Changes to a nanobody against a manganese transport regulator

A lone tyrosine lies among the many charged side chains of the site studied here, a largely helical surface of the manganese transport regulator from Bacillaceae. None of the nanobodies described was made or assayed, and all structures and binding effects are computed predictions.

Target sequence: MASPSAEKYLEEIYNILQDREFTSVTEIARSLNVSLSSVTKMVQKLNKEKYLHYQRYGKIRMTEKGKAKGKELALNHKILEEFFRLIDLEAEQIDREITNIEYYISGNAVSKIKNFIKKEKGQ

Starting nanobody: EVQLVESGGGLVQAGGSLRLSCAASGSIVSFRLMGWYRQAPGKQRVVVASITRSGSIGYSNSVKGRFTISRDNAKNTVYLQMNSLKPEDTAVYYCWLRRGGNVSYWGQGTQVTVSS

Predicted complex (target, then binder):
């Protein structure tokens, strides 16, 4: 299972790759506001664990395993956004709260939150 | 480094409409949160509208139903459509984008003046 730190990278890389084919260490570092050396170490680990591919000229793509995990995390993030919106937190507060919890909350808990949201919206 | 340039402000009669644009010098897909703030004379800067990377939108109560936030990822631009403008909407409007690690970028602001 990917660590919370690794999940942060996988979710971010997944989101970056929604509008482009590949990314780079530099782009990931900028997006997460972390050092190039930290990104390089994590990308190497994720490549070894088969979540990412390094390609020619330093291009980074996700494997199917990586995409599946990244998608799961992005969907959980969206559910948490909707939940905090429903209880009237402001967007910046919502982002901070999700950042604190999203890689520690269980998928089962997020699923129950999703069902609660549906009931509250009459869906 | 990302630069933000607002445009579309100006003087408009009450009841009128304006559309603000915020063009980013780089891709906006990496930003977790995008939005518009405004600052009326002598007041604190306050949120008007926000949109997350996933598309979740929030509005302040004072603008709900009148303002619409949107974005165009291909043009790296965030928009604020302002309809049914009132004199109390008079302010400097700021584009704001937030990246991971609590890194925020602000535009220079564009003046909106709504005359009665």
């Amino acid at each position: 299972m990917a660590s919370p730190s690794a999940e942060k990278y996988l979710e971010e890389i997944y989101n970056i790759l929604q509008d482009r084919e590949f990314t780079s260490v530099t782009e990931i570092a900028r997006s997460l506001n972390v050092s190039l050396s930290s990104v390089t170490k994590m990308v190497q680990k994720l490549n070894k664990e088969k979540y990412l591919h390094y390609q020619r000229y330093g291009k980074i793509r996700m494997t199917e395993k990586g995409k599946a995990k990244g998608k799961e995390l992005a969907l959980n993030h969206k559910i948490l956004e909707e939940f905090f919106r429903l209880i009237d937190l402001e967007a910046e507060q919502i982002d901070r709260e999700i950042t604190n919890i999203e890689y520690y909350i269980s998928g089962n808990a997020v699923s129950k939150i999703k069902n609660f949201i549906k009931k509250e919206k009459g869906q | 480094e990302v630069q933000l340039v607002e445009s579309g402000g100006g003087l408009v009669q009450a009841g009128g409409s304006l559309r603000l644009s915020c063009a980013a010098s780089g891709s906006i897909v990496s930003f977790r949160l995008m939005g518009w703030y405004r600052q009326a004379p002598g007041k604190q800067r306050v949120v008007v509208a926000s949109i997350t990377r996933s598309g979740s939108i929030g509005y302040s109560n004072s603008v709900k139903g009148r303002f619409t936030i949107s974005r165009d990822n291909a043009k790296n631009t965030v928009y604020l459509q302002m309809n049914s403008l009132k004199p109390e909407d008079t302010a400097v409007y700021y584009c704001w984008l937030r990246r991971g690690g609590n890194v925020s970028y602000w535009g220079q602001g564009t003046q909106v003046t709504v005359s009665s």

Residues are numbered sequentially along each chain, without an antibody numbering scheme. Every change was made in the nanobody, in or beside its binding loops, CDR1 to CDR3.

1. Introduced into the starting design, Arg32 to Lys, Thr52 to Ser and Gly100 to Ser produced a predicted gain in binding. In CDR1, Lys32 kept the salt bridge to target Asp95 but gave up the arginine's bonds to target Glu102 and Thr99. In CDR2, Ser52 preserved the hydrogen bond to target Glu81. In CDR3, Ser100 retained the backbone bond to target Ser31 and added a hydrogen bond to target Glu12, while binder Gly101 also bonded to the Ser31 backbone. This firmer anchoring of CDR3 may have helped, and all three changes were kept.

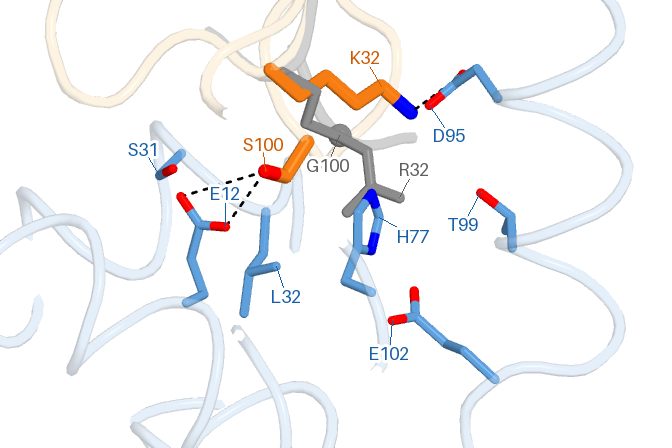
Arg32 to Lys and Gly100 to Ser near target Glu12, Ser31 and Asp95, with old side chains gray, new ones orange and target residues blue. The close-ups each come from a single predicted structure, whose polar contacts are dashed; the text goes by what most predictions agree on, which may be fewer bonds.

2. Ser27 to Thr, Ser50 to Tyr, Ser56 to Thr and Arg99 to Leu seemed, in the model, to hurt binding. Tyr50 reached target Ala91, and Thr56 hydrogen-bonded to target Glu81. However, Thr27 lost the hydrogen bond to target Asp19, and Leu99 only grazed target Arg30 and Ser31, against which the longer arginine had rested. The backbone bond from binder Ile57 to target Arg85 also disappeared, and the losses apparently outweighed the gains.

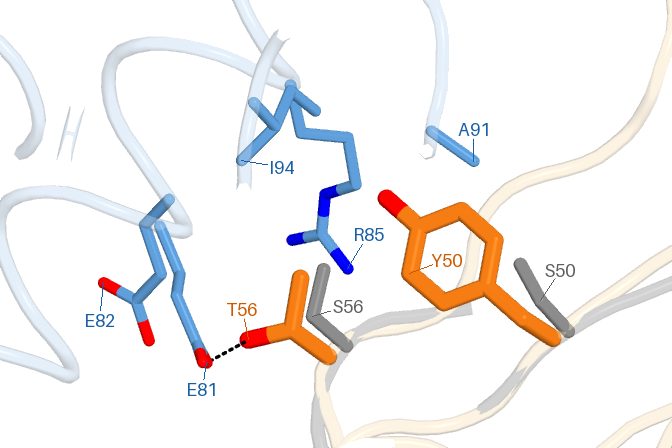
Ser56 to Thr and Ser50 to Tyr beside target Glu81, Arg85 and Ala91.

3. The variant with Ser27 to Tyr, Val29 to Ser and Arg98 to His was predicted to bind worse. Tyr27 lay against target Arg20, and Ser29 took over hydrogen bonding to target Asp19. His98 exchanged a salt bridge with target Glu92 for a hydrogen bond to target Asp95, plausibly a poorer match for this acidic patch. Binder Ile57 again lost its bond to target Arg85.

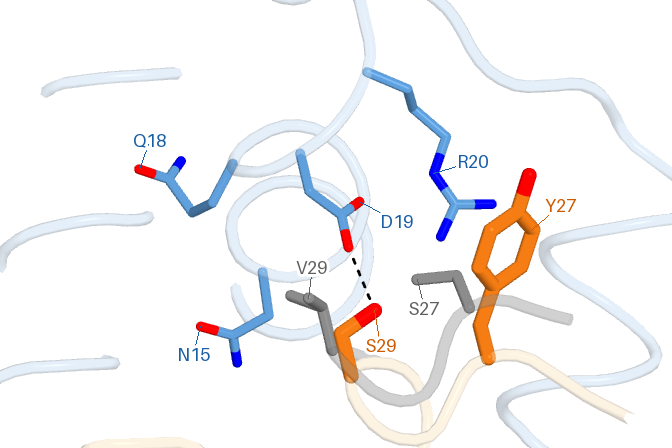
Val29 to Ser and Ser27 to Tyr near target Asp19 and Arg20.

4. Applied to the best design so far, Lys32 to Asn and Asn102 to Tyr produced a large predicted loss in binding. The variant could not be placed reliably on the target. Asparagine is too short and lacks the charge to reproduce the salt bridge from Lys32 to target Asp95, although the bulky tyrosine, at a position that had only brushed Asp95, may also have interfered.

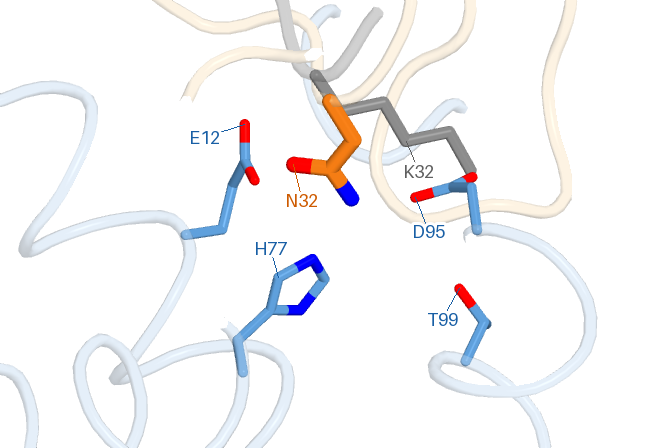
Lys32 to Asn near target Asp95 and Thr99.

5. Arg53 to Leu, Arg99 to Glu and Gly101 to Phe appeared to hurt predicted binding severely. No dependable complex emerged, so only the former contacts offer clues. Arg53 had formed a salt bridge with target Glu12 and rested on target Asn15, Arg99 had lain along target Arg30 and Ser31, and Gly101 had bonded to the Ser31 backbone. Disturbing any of these could have been costly.

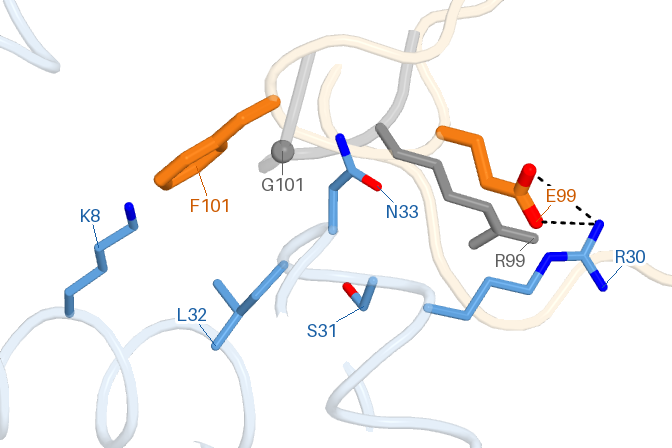
Gly101 to Phe and Arg99 to Glu near target Arg30, Ser31 and Asn33.

6. With Leu33 to Ile and Ser100 to Val, the nanobody was expected to bind less well. Ile33 met target Ala91 much as leucine had. Val100 touched target Glu12 and Leu32 but lost the hydrogen bonds to Glu12 and the Ser31 backbone. Position 100 was the likelier cause, since a nonpolar side chain cannot satisfy a neighbouring carboxylate.

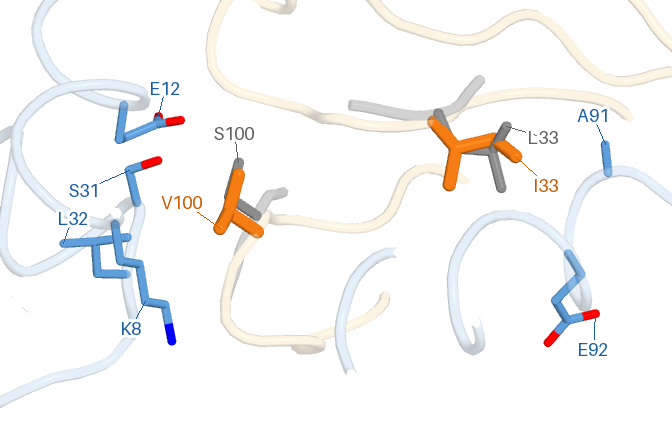
Ser100 to Val and Leu33 to Ile with target Glu12, Leu32 and Ala91.

7. Together, Arg53 to Gly, Arg99 to Phe, Ser100 to Arg and Gly101 to Asp produced a steep fall in predicted binding. The model found no credible arrangement. The charge that paired with target Glu12 was removed from position 53, and the whole CDR3 stretch lying along target Ser31 was rewritten, so the effect of any one change could not be separated.

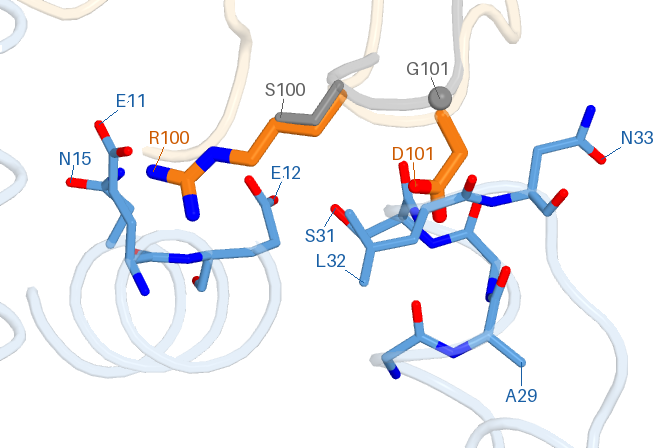
Ser100 to Arg and Gly101 to Asp, laid onto the earlier design's pose, near target Glu12 and Ser31.

8. Val29 to Asp and Val103 to Phe seemed, by prediction, very damaging to binding. The position of the nanobody became uncertain. Val29 had rested against target Asp19, where another carboxylate would probably be repelled. Binder Val103 had touched target Asn33, and phenylalanine may have been too large there.

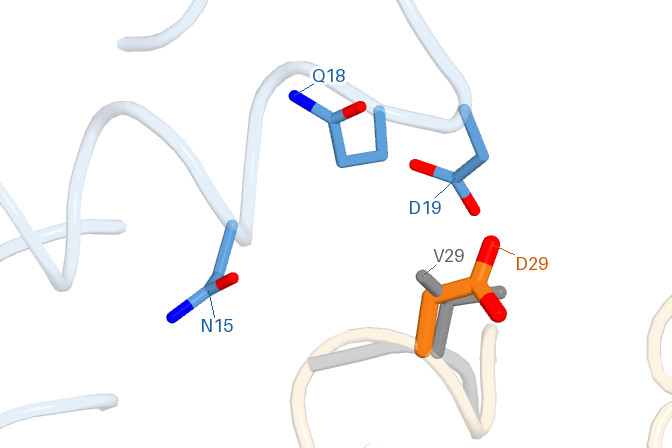
Val29 to Asp, laid onto the earlier design's pose, beside target Asp19.

9. The variant carrying Ser30 to Leu, Gly101 to Met and Asn102 to Val was predicted to bind far worse. It gave no trustworthy complex. Binder Ser30 had touched target Ile16, and Asn102 had contributed little. Gly101 was again a suspect, because glycine permits close approach and backbone angles that other residues resist, which may be needed for its bond to target Ser31.

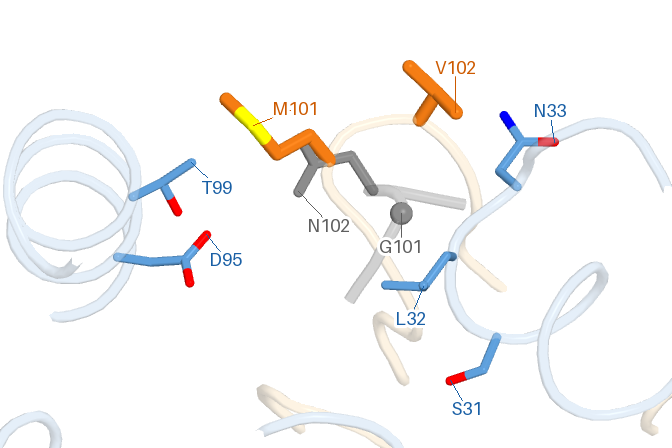
Gly101 to Met and Asn102 to Val, laid onto the earlier design's pose, near target Ser31 and Asp95.

10. Introduced into the best design so far, Ser56 to Phe and Ile57 to Leu produced a predicted gain in binding. Whereas serine had touched only target Glu81, Phe56 spread across target Lys78, Glu81 and Glu82. Such charged residues have hydrocarbon stems that a nonpolar group can cover, which may explain the gain. Leu57 kept the backbone bond to target Arg85, and binder Glu1 formed a salt bridge with target Arg30. Both changes were carried forward.

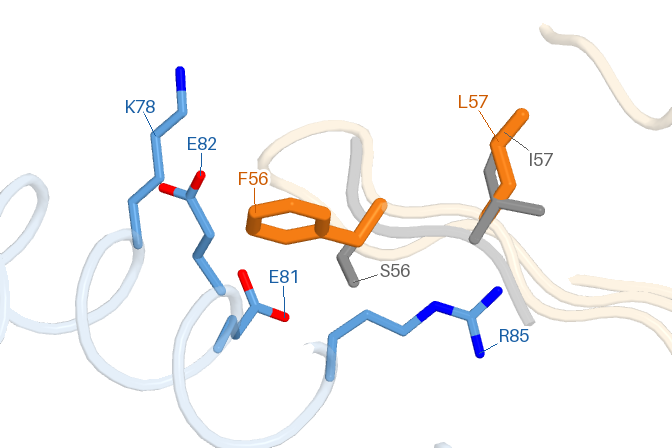
Ser56 to Phe and Ile57 to Leu against target Lys78, Glu81, Glu82 and Arg85.

11. Lys32 to Arg and Arg99 to Gln appeared to weaken modelled binding greatly. The restored Arg32 regained its bonds to target Glu102 and Thr99, and Gln99 traded contact along target Arg30 and Ser31 for a hydrogen bond to the Arg30 backbone. The nanobody shifted, however, so that binder Ser27 and Val29 left target Asp19 and the Glu1 salt bridge broke. Richer local bonding evidently did not compensate for the altered fit.

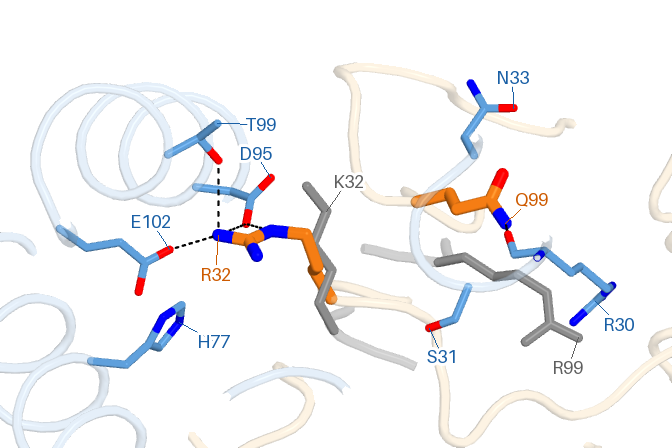
Lys32 to Arg and Arg99 to Gln with target Arg30, Asp95, Thr99 and Glu102.

12. The Ser30 to Thr, Gly58 to Pro and Ser104 to Asp variant was predicted to bind better. Glycine had made no lasting contact, but Pro58 settled against target Arg85, Ala91 and Ile94, and binder Leu57 now met target Glu81 and Ala91. Thr30 touched the target only lightly, and Asp104 stayed clear. The proline, which supplies a nonpolar ring and stiffens the backbone, was the most plausible contributor, offsetting lost hydrogen bonds to target Asp19 and Glu81. All three changes were retained.

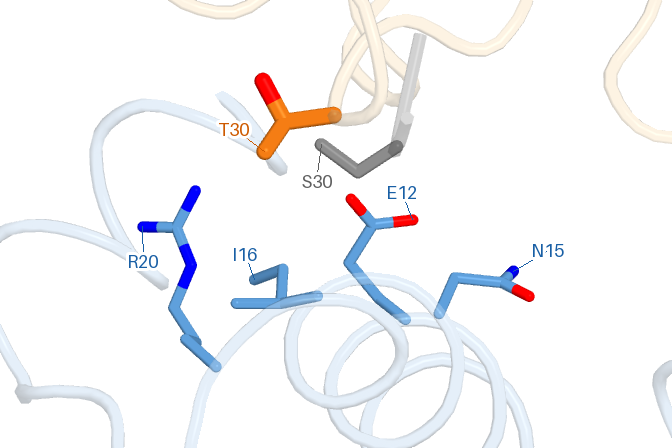
Ser30 to Thr near target Glu12, Ile16 and Arg20.

13. In combination, Ser54 to Asn, Gly55 to Leu, Leu57 to Pro and Gly101 to Glu produced a large loss in predicted binding. No reliable placement was obtained. Larger residues at 54 and 55 may have crowded target Lys78 and Glu81, and proline removed the leucine that covered Glu81 and Ala91. The glycine bonded to target Ser31 was also replaced, leaving several possible causes.

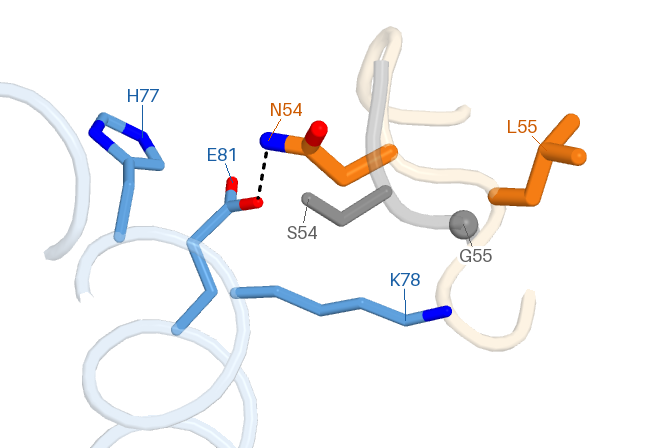
Ser54 to Asn and Gly55 to Leu near target His77, Lys78 and Glu81.

14. Arg53 to Met, Leu57 to Ile and Pro58 to Ile seemed to hurt computed binding badly. The binding mode was left unresolved. Methionine approaches arginine in length but cannot form its salt bridge with target Glu12. Isoleucine had been tolerated at 57 earlier, so the lost charge or the loss of the proline beside target Ile94 was the more likely cause.

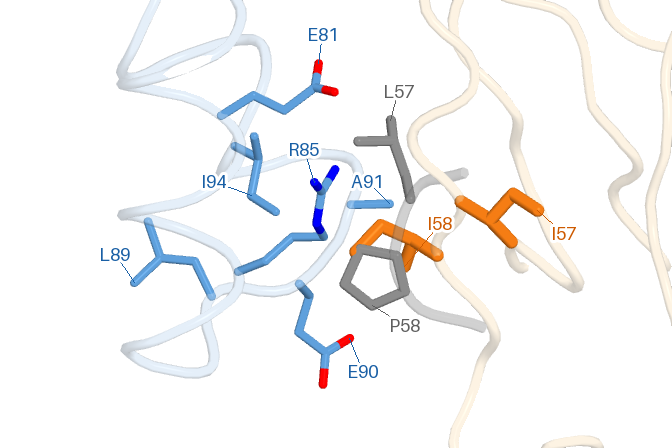
Pro58 to Ile and Leu57 to Ile, laid onto the earlier design's pose, near target Arg85, Ala91 and Ile94.

15. With Leu33 to Thr, Leu57 to Thr and Arg99 to Gln, binding was predicted to be much weaker. The shorter threonines largely withdrew, Thr33 from target Asp95 and Thr57 from target Glu81 and Ala91, and binder Pro58 lost target Arg85 and Ile94. Gln99 removed a like-charge approach to target Arg30 and bonded to its backbone, but this apparently could not make up for the lost packing.

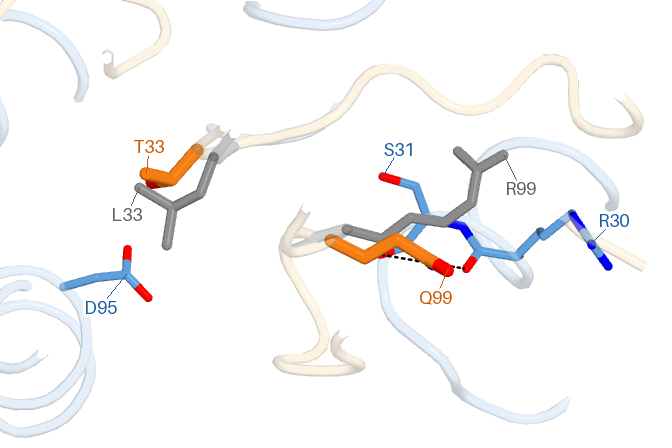
Arg99 to Gln and Leu33 to Thr with target Arg30, Ser31 and Asp95.

16. Applied to the best design so far, Ser54 to His, Pro58 to Asp and Gly101 to Gln produced a large predicted loss in binding. His54 gained contacts with target His77 and Glu81, and Asp58 formed a salt bridge with target Arg85. Yet the nanobody moved, positions 57 and 58 left target Ala91, and Gln101 lost the backbone bond to target Ser31. The new polar contacts seemed a poor exchange for these anchors.

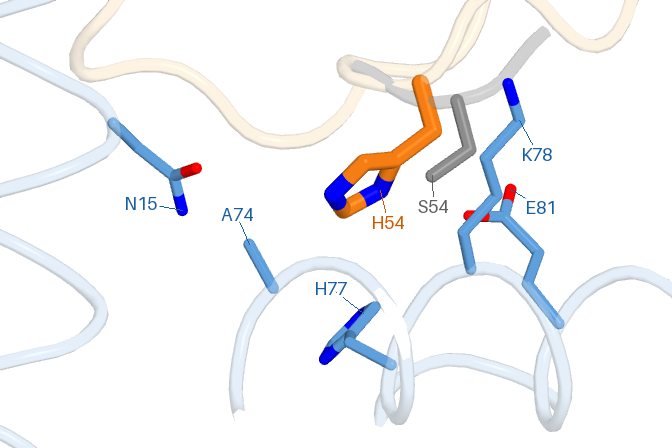
Ser54 to His near target His77, Lys78 and Glu81.

17. Val29 to Ser, Phe56 to Leu, Ser100 to Lys and Asn102 to Gly seemed to help predicted binding. Lys100 kept the backbone bond to target Ser31 and extended past target Lys8, Glu12 and Leu32, forming salt bridges with target Glu11 and Glu102 and a hydrogen bond to target Tyr103, the site's lone tyrosine. A long, flexible cation suits this acidic recess and probably drove the gain, though it was not tested alone. Ser29 hydrogen-bonded to target Asp19, Leu56 kept the backbone bond to target Arg85 that Phe56 had by then formed, and Gly102 made no lasting contact. All four changes were kept.

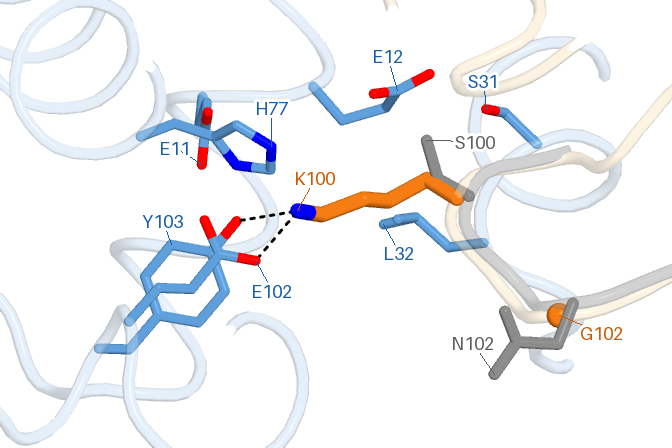
Ser100 to Lys and Asn102 to Gly near target Glu11, Glu102 and Tyr103.

Variant 17 was the best design overall and was predicted to bind far better than the starting nanobody, with a confidently modelled interface. It combined the changes of variants 1, 10, 12 and 17.

Final nanobody: EVQLVESGGGLVQAGGSLRLSCAASGSISTFKLMGWYRQAPGKQRVVVASISRSGLLPYSNSVKGRFTISRDNAKNTVYLQMNSLKPEDTAVYYCWLRRKGGVDYWGQGTQVTVSS

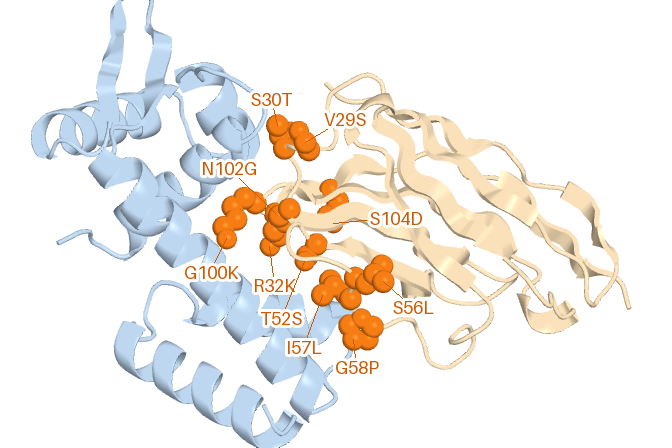
The final complex, with the target pale blue, the binder pale orange and side chains that differ from the start as orange spheres.

The predictions favored positive side chains directed at the target's acidic residues: binder Lys100 at Glu11 and Glu102, Arg53 at Glu12, and Lys32 and Arg98 at Asp95. They also favored nonpolar cover from binder Leu57 and Pro58 over target Ala91 and Ile94, and from binder Leu33 against target Asp95. Small serines suited binder positions 29, 52 and 54, facing target Asp19, Glu81 and Lys78 respectively. In CDR3, the backbone at 100 and 101 bonded to target Ser31, with Arg99 lying alongside despite the like charge of target Arg30.

The predictions disfavored every variant that replaced binder Gly101, Arg53 or Arg99, as well as those with an acid facing target Asp19 or a short polar residue at 57 or 58. Because changes always came in groups, these preferences are inferences. Added hydrogen bonds or salt bridges did not rescue predicted binding when the nanobody shifted away from its established contacts.